The target is polcalcin Nic t 2 from Nicotiana tabacum.

Target sequence: MAEADDPQDIADRERIFKRFDANGDGQISATELGETLQTLGSVTPEEVKYMMDEIDTNKDGFISFQEFIEFARANRGLIRDVAKIF

Starting nanobody, numbered sequentially along its chain: EVQLVESGGGLVQPGGSLTLSCAASGFTFSRSGMAWYRQAPGKKRELVAGIILSVLATYMDSVKGRFTISRDNAKNSVYLQMNSLRAEDTAVYYCATSERGILGPFKEEGADLWGQGTLVTVSS

Predicted complex (target, then binder):
């Protein structure tokens, strides 16, 4: 374990999560995910479902902060680039 | 039978530009993540750029600001616009996808469908 999370990455992940968590309940629903992605470009309900399926590892229909963090750590380059547009 | 066909490679001078295309067939293109990889002689393949949906893109550090990935779901195509080309960009460029997940192509071990590649040579 020679690697620790960069403080900027931590801050970016929190900012992105809060942007998607529109009602502030600490979880991201499929509706919230879809609404936020629509602000960035054309997104279909099927595409939202594919994204949910990738991140929602316990399959409860919501993305928890912990699930998002695990996803972000596995996909650091993508999340750093996404952070630039939020 | 999923097929990926790259085109647009060629010989170009340093500082020049090329646009690579990847035409996809045999799967639901809009649900798949798509990626460009490259492999120079004697080197490992490396992720160059990836895109999911029409807007969420990522790039390797050395190409940021010079390369742009985009997709056109109506044409089942993904593109790589390469500007300000350098000798170190010389490589065979591959497009890739995965049937297993939208993010599978962003990791080489997760990309399970590959094109045959298109050669880009940057030389004076």
């Amino acid at each position: 374990m020679a690697e620790a999370d960069d403080p900027q990455d931590i801050a970016d992940r929190e900012r992105i999560f809060k942007r998607f968590d529109a009602n502030g309940d600490g979880q991201i629903s499929a509706t919230e995910l879809g609404e936020t992605l629509q602000t960035l470009g054309s997104v279909t309900p099927e595409e939202v479902k594919y994204m949910m399926d990738e991140i929602d590892t316990n399959k409860d229909g919501f993305i928890s902060f912990q699930e998002f963090i695990e996803f972000a750590r596995a996909n650091r380059g993508l999340i750093r680039d996404v952070a630039k547009i939020f | 039978e999923v097929q990926l066909v790259e085109s647009g490679g060629g010989l170009v001078q340093p500082g020049g530009s090329l646009t690579l295309s990847c035409a996809a067939s045999g799967f639901t293109f809009s649900r798949s993540g798509m990626a460009w990889y490259r492999q120079a002689p004697g080197k490992k393949r490396e992720l160059v750029a990836g895109i999911i949906l029409s807007v969420l893109a990522t790039y390797m550090d050395s190409v940021k600001g010079r390369f742009t990935i985009s997709r056109d779901n109506a044409k089942n195509s993904v593109y790589l616009q390469m500007n300000s080309l350098r000798a170190e960009d010389t490589a065979v460029y591959y497009c890739a996808t995965s049937e297993r997940g939208i993010l599978g192509p962003f990791k080489e071990e997760g990309a399970d469908l590959w094109g045959q590649g298109t050669l880009v040579t940057v030389s004076s």

All structures and outcomes here are computed predictions, untested by experiment.

Q: How does p.Ser30Arg + p.Ala57Gln + p.Phe106Leu compare with the starting nanobody?

A: It ranks higher and becomes the baseline for further substitutions. In CDR1, Ser30 only grazes target Glu47, whereas the longer, positive Arg30 forms a salt bridge with it and rests against target Thr44. Position 57 in CDR2 stays in light contact, and Leu106 in CDR3 touches target Leu78 less than phenylalanine does. Binder Leu53 and Val55 also gain contact with target Met51 and Val43, respectively. The salt bridge plausibly helps, but no substitution is tested alone.

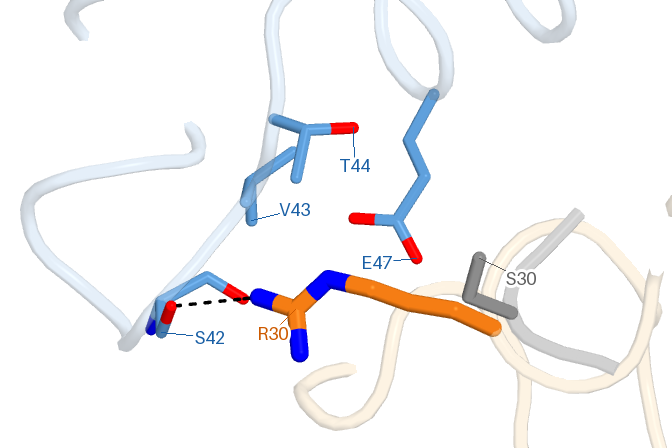
The p.Ser30Arg site is shown with target Ser42, Val43, Thr44 and Glu47, the old side chain in gray, the new in orange and the target residues in blue. Only one of the repeated predictions is pictured each time, with dashes for its possible hydrogen bonds; only those that persist from model to model count as bonds in the text.

Q: What does p.Lys107Gln do in CDR3?

A: It ranks about level, so the baseline keeps Lys107. Both lysine and glutamine hydrogen-bond to the backbone of target Ala74, suggesting that this contact needs no positive charge.

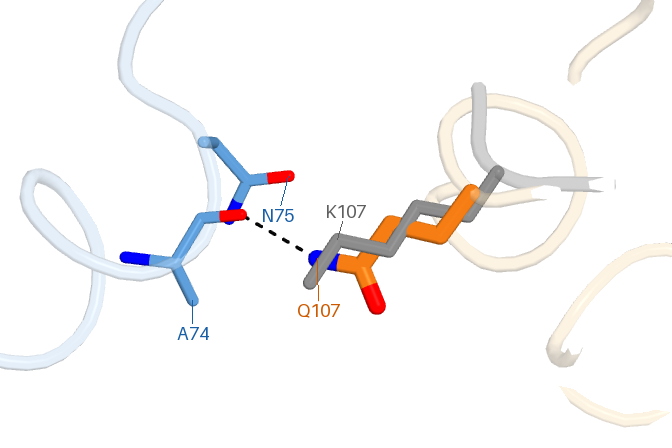
The p.Lys107Gln substitution appears beside target Ala74 and Asn75.

Q: How does p.Val55Phe + p.Thr58Lys + p.Glu99Leu fare?

A: It comes out far behind in the prediction. In the baseline's CDR2, Val55 lies against target Leu40, Gly41 and Val43, while Thr58 hydrogen-bonds to target Asp81 and the Gly77 backbone. Glu99 in CDR3 has no consistent contact. Larger side chains may crowd the CDR2 contacts, but the variant cannot be placed reliably on the target.

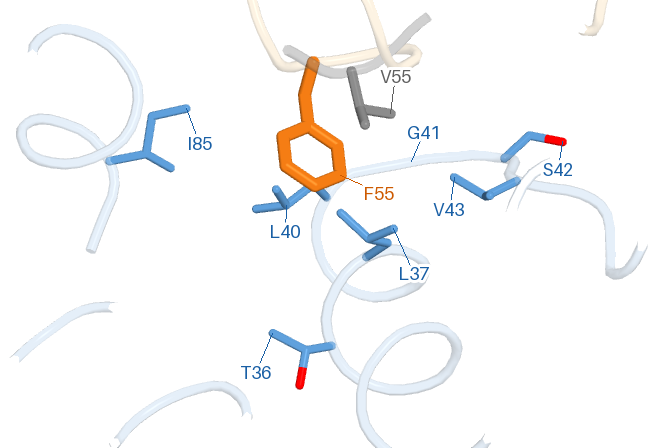
Laid onto the earlier pose, p.Val55Phe is shown with target Thr36, Leu37, Leu40, Gly41, Ser42, Val43 and Ile85.

Q: Where does p.Val55Asn + p.Ile102Phe + p.Leu103His rank?

A: Lower than the baseline, with an uncertain placement. In the baseline's CDR3, Ile102 leans on target Tyr50 and Glu54, and Leu103 on target Glu54 and Phe71. Polar replacements for Val55 and Leu103 may suit their hydrophobic neighbours poorly, though the added bulk at 102 could also contribute.

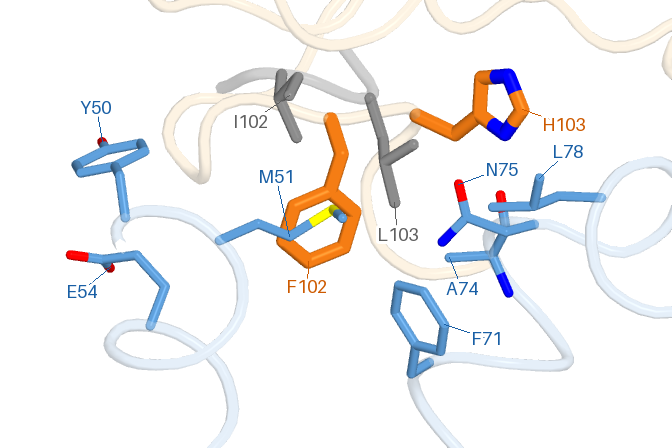
Target Tyr50, Met51, Glu54, Phe71, Ala74, Asn75 and Leu78 are drawn with p.Ile102Phe + p.Leu103His.

Q: What follows from p.Tyr59Phe in CDR2?

A: The ranking hardly moves, and Tyr59 stays. Either residue hydrogen-bonds to target Asp81 through its own backbone, which probably explains why the ring's hydroxyl is dispensable.

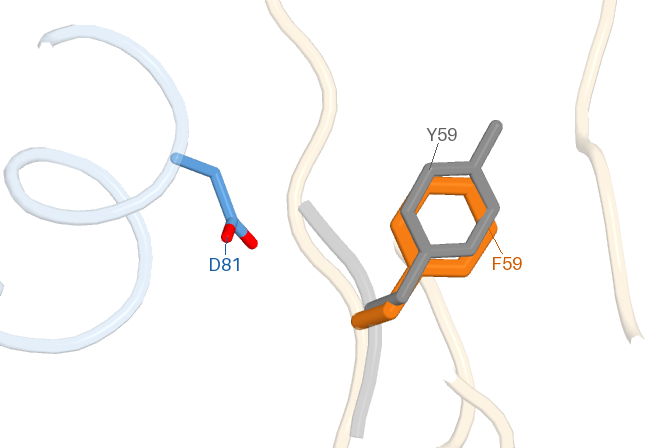
The p.Tyr59Phe substitution is shown with target Asp81.

Q: What happens with p.Thr58Lys alone?

A: The variant ranks far lower. Binder Thr58 nestles against target Leu78 and Asp81 while hydrogen-bonding to Gly77 and Asp81; with lysine, no dependable pose emerges. A positive charge might seem to suit an aspartate, but this spot appears to need threonine's compact shape and hydroxyl. This substitution could by itself account for the earlier setback that includes it.

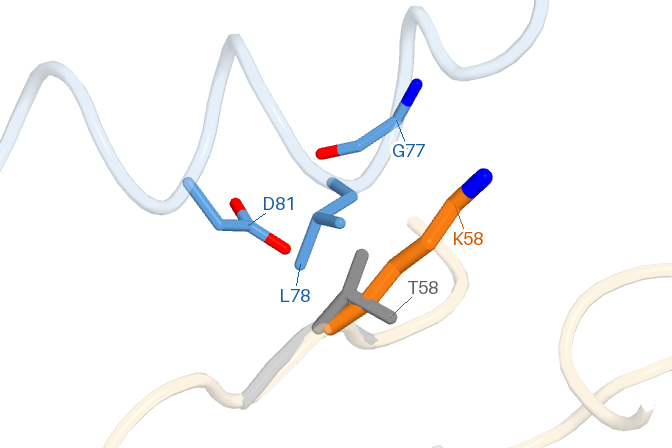
Overlaid on the earlier pose, p.Thr58Lys appears with target Gly77, Leu78 and Asp81.

Q: How does p.Ile102Leu + p.Lys107Gln compare with the baseline?

A: The two are roughly tied, so neither substitution is kept. Binder Leu102 retains contact with target Tyr50 and trades Glu54 for Met51, while Gln107 preserves the hydrogen bond to target Ala74. Leucine and isoleucine, alike in size and hydrophobicity, seem interchangeable in this setting.

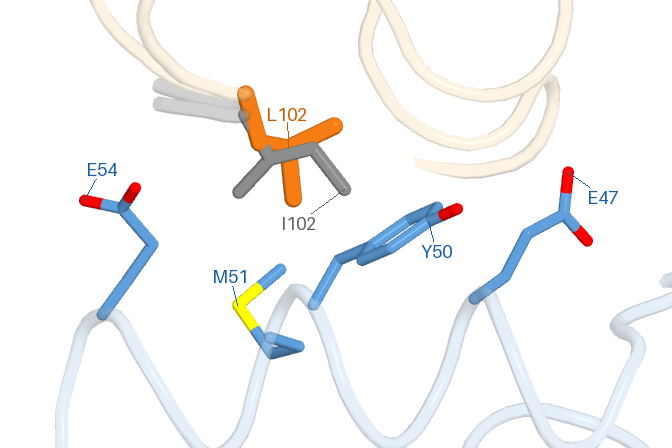
The p.Ile102Leu site is drawn with target Glu47, Tyr50, Met51 and Glu54.

Q: What is the effect of p.Ile52Asn in CDR2?

A: It puts the variant far behind in the prediction. Binder Ile52 only brushes target Met51 and Leu78, and the variant has no trustworthy pose, so contacts alone do not explain so large a drop. Isoleucine may support the loop's shape or keep this patch nonpolar.

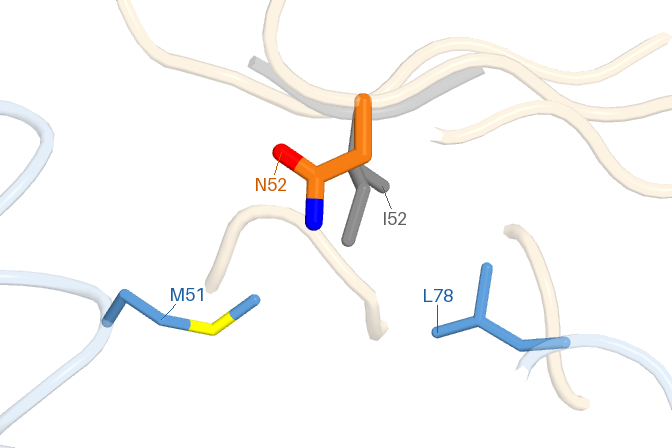
Set onto the earlier pose, p.Ile52Asn is shown with target Met51 and Leu78.

Q: How does CDR3 respond to p.Gly101Val + p.Ile102Val + p.Leu103Ile?

A: This variant ranks far lower, and its placement is unresolved. In the baseline, Gly101 skims target Glu54, and the next two residues cover target Tyr50, Glu54 and Phe71. Consecutive side chains that branch close to the backbone may distort the loop, but their effects cannot be separated.

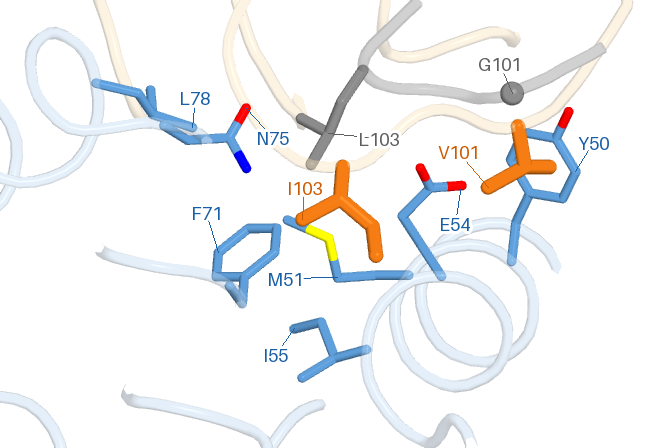
Laid onto the earlier pose, p.Gly101Val + p.Leu103Ile appears with target Tyr50, Met51, Glu54, Ile55, Phe71, Asn75 and Leu78.

Q: Where does p.Arg100Lys leave the design?

A: About even with the baseline, which retains Arg100. Neither side chain at this CDR3 position engages the target consistently, and the charge is conserved.

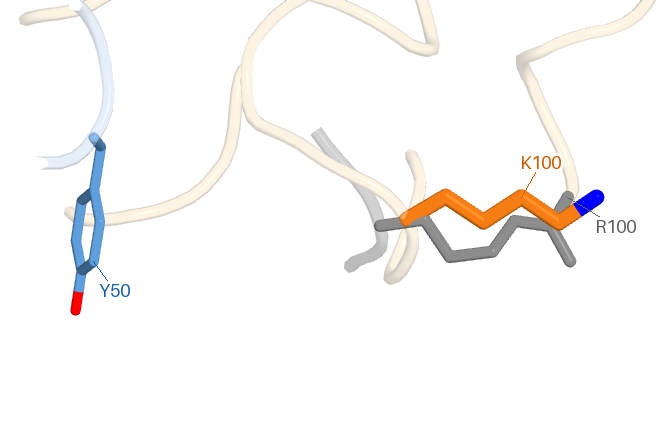
The p.Arg100Lys substitution is drawn with target Tyr50.

Q: What comes of p.Arg30Ser + p.Gln57Pro + p.Gly104Lys?

A: It comes out behind, with no reliable pose. Serine gives up the charge that pairs binder Arg30 with target Glu47. Proline may strain CDR2 where Gln57 lightly meets target Leu78 and Asp81, while Gly104 in CDR3 has no regular contact to lose. The responsible substitution is not isolated.

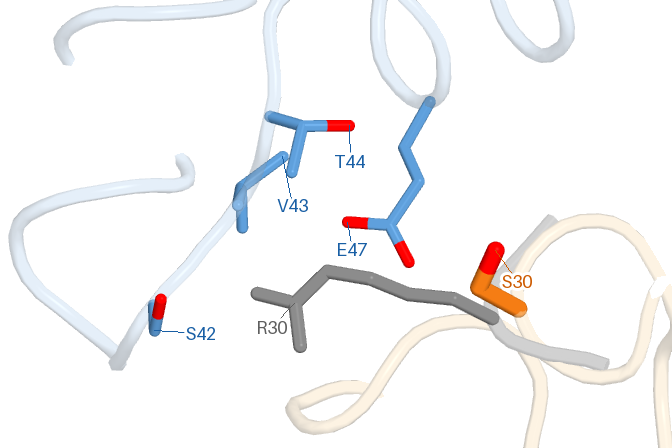
Target Ser42, Val43, Thr44 and Glu47 are shown with p.Arg30Ser.

Q: How does p.Arg30Tyr + p.Leu53Gln + p.Thr58Ile fare?

A: It ranks far lower and cannot be positioned with confidence. Tyrosine cannot form the salt bridge to target Glu47. Glutamine puts a polar group where Leu53 of CDR2 rests on target Glu47 and Met51, and isoleucine lacks the hydroxyl of binder Thr58. Any of these could contribute.

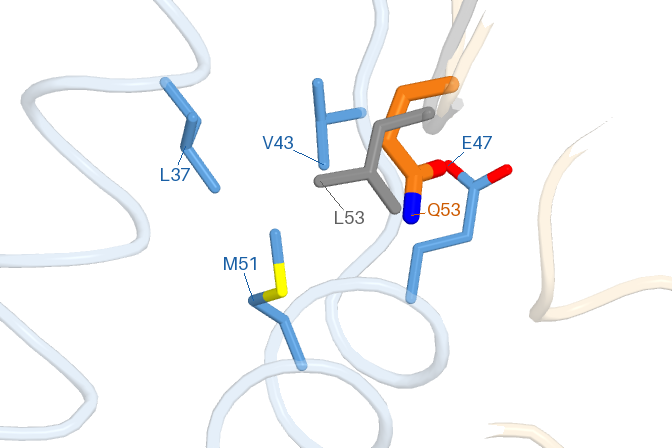
Overlaid on the earlier pose, p.Leu53Gln is drawn with target Leu37, Val43, Glu47 and Met51.

Q: What does p.Leu56Asn do in CDR2?

A: The prediction places it far behind. Binder Leu56 makes only glancing contacts, but its target neighbours Leu37, Leu40, Met51, Leu78 and Val82 are all hydrophobic. The variant's pose is uncertain, yet a likely explanation is that an amide there would lose water without finding hydrogen-bond partners.

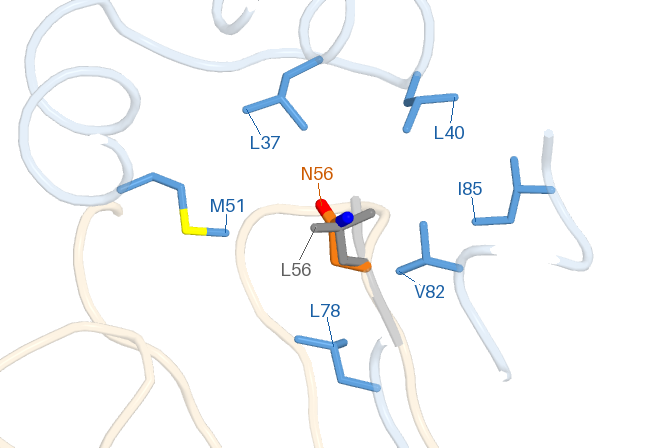
Set onto the earlier pose, p.Leu56Asn appears with target Leu37, Leu40, Met51, Leu78, Val82 and Ile85.

Q: What does p.Leu103Phe do in CDR3?

A: It comes out ahead and becomes the baseline. Phe103 keeps leucine's contacts with target Glu54 and Phe71 and also reaches Met51, Ile55 and Leu78. Binder Lys107 now rests against target Ala74 as well. The larger, nonpolar ring appears to fill the hydrophobic space between the target's helices more completely.

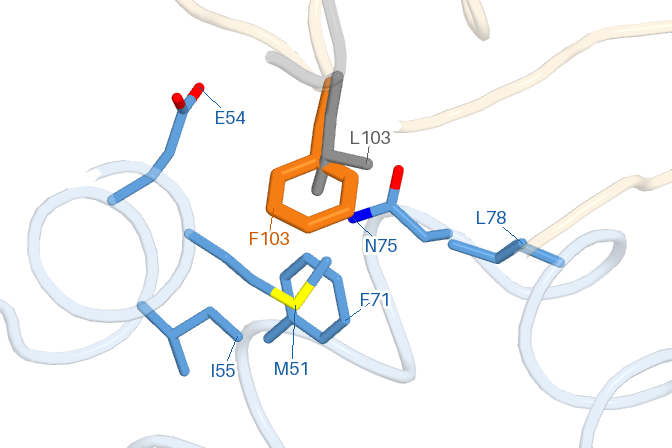
The p.Leu103Phe site is shown with target Met51, Glu54, Ile55, Phe71, Asn75 and Leu78.

Q: Where does p.Ile102Leu + p.Gly104Lys rank?

A: Higher, and both substitutions join the baseline. Leu102 keeps isoleucine's contacts with target Met51 and Glu54, including a backbone hydrogen bond to Glu54, and adds Tyr50. Binder Gly104 grazes target Glu54, whereas Lys104 has no lasting contact. Elsewhere, binder Ile52 settles against target Leu78, and binder Leu56 loses its packing with target Leu37. Neither substitution can claim the gain alone. Leu102 appears earlier in a tied variant and Lys104 in a lower-ranking one, so context probably matters.

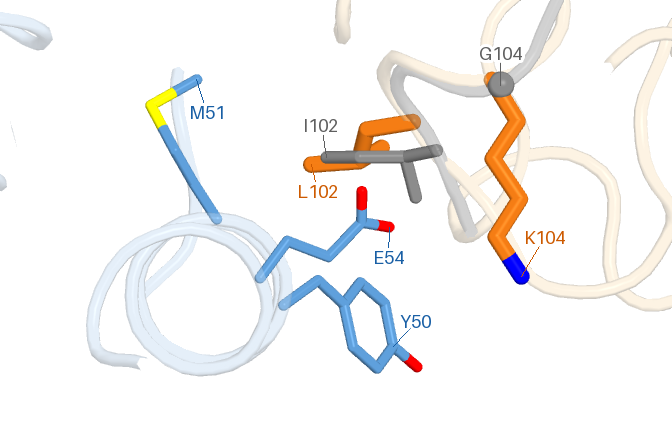
Target Tyr50, Met51 and Glu54 are drawn with p.Ile102Leu + p.Gly104Lys.

Q: How does p.Arg30Glu + p.Thr58Ile compare with the baseline?

A: It falls far behind in the prediction, without a dependable pose. Glutamate at binder position 30 would face a like charge in target Glu47, and Ile58 has no hydroxyl to offer target Gly77 or Asp81. Either change, or both, could explain the drop.

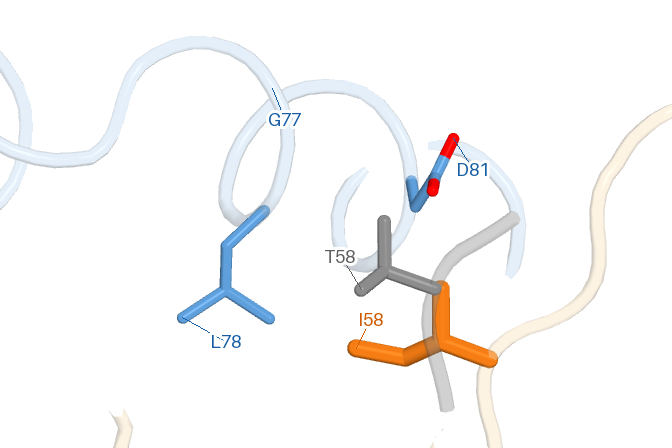
The p.Thr58Ile substitution is shown with target Gly77, Leu78 and Asp81.

The best design overall carries p.Ser30Arg + p.Ala57Gln + p.Ile102Leu + p.Leu103Phe + p.Gly104Lys + p.Phe106Leu. It ranks far higher than the start, and its interface is predicted with moderate confidence.

Final sequence: EVQLVESGGGLVQPGGSLTLSCAASGFTFRRSGMAWYRQAPGKKRELVAGIILSVLQTYMDSVKGRFTISRDNAKNSVYLQMNSLRAEDTAVYYCATSERGLFKPLKEEGADLWGQGTLVTVSS

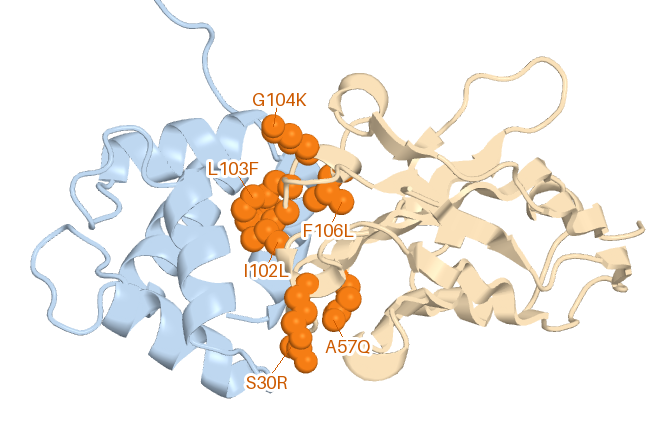
The whole final complex shows the target in pale blue and the binder in pale orange, with side chains that differ from the start as orange spheres.

The predictions favor a binder that covers the target's hydrophobic surface around Met51, Phe71 and Leu78 with CDR2 and CDR3. The clearest single gain is phenylalanine at binder position 103, with leucine a suitable neighbour at 102. In CDR2 they favor nonpolar Ile52 and Leu56 and, on evidence from combined substitutions only, Leu53 and Val55.

Around that patch, they favor threonine at binder position 58 for hydrogen bonds to target Gly77 and Asp81, and probably arginine at 30 opposite target Glu47. The final model also retains binder Arg31 against target Tyr50 and a salt bridge from framework Lys64 to target Asp81, both untested by substitution. Binder positions 59, 100 and 107 tolerate the mild changes tried. The substitutions to avoid are asparagine at 52 or 56, however light those contacts look, and lysine at 58. Less certainly, the predictions also disfavor isoleucine at 58, losing the positive charge at 30, and a run of valine and isoleucine across 101 to 103.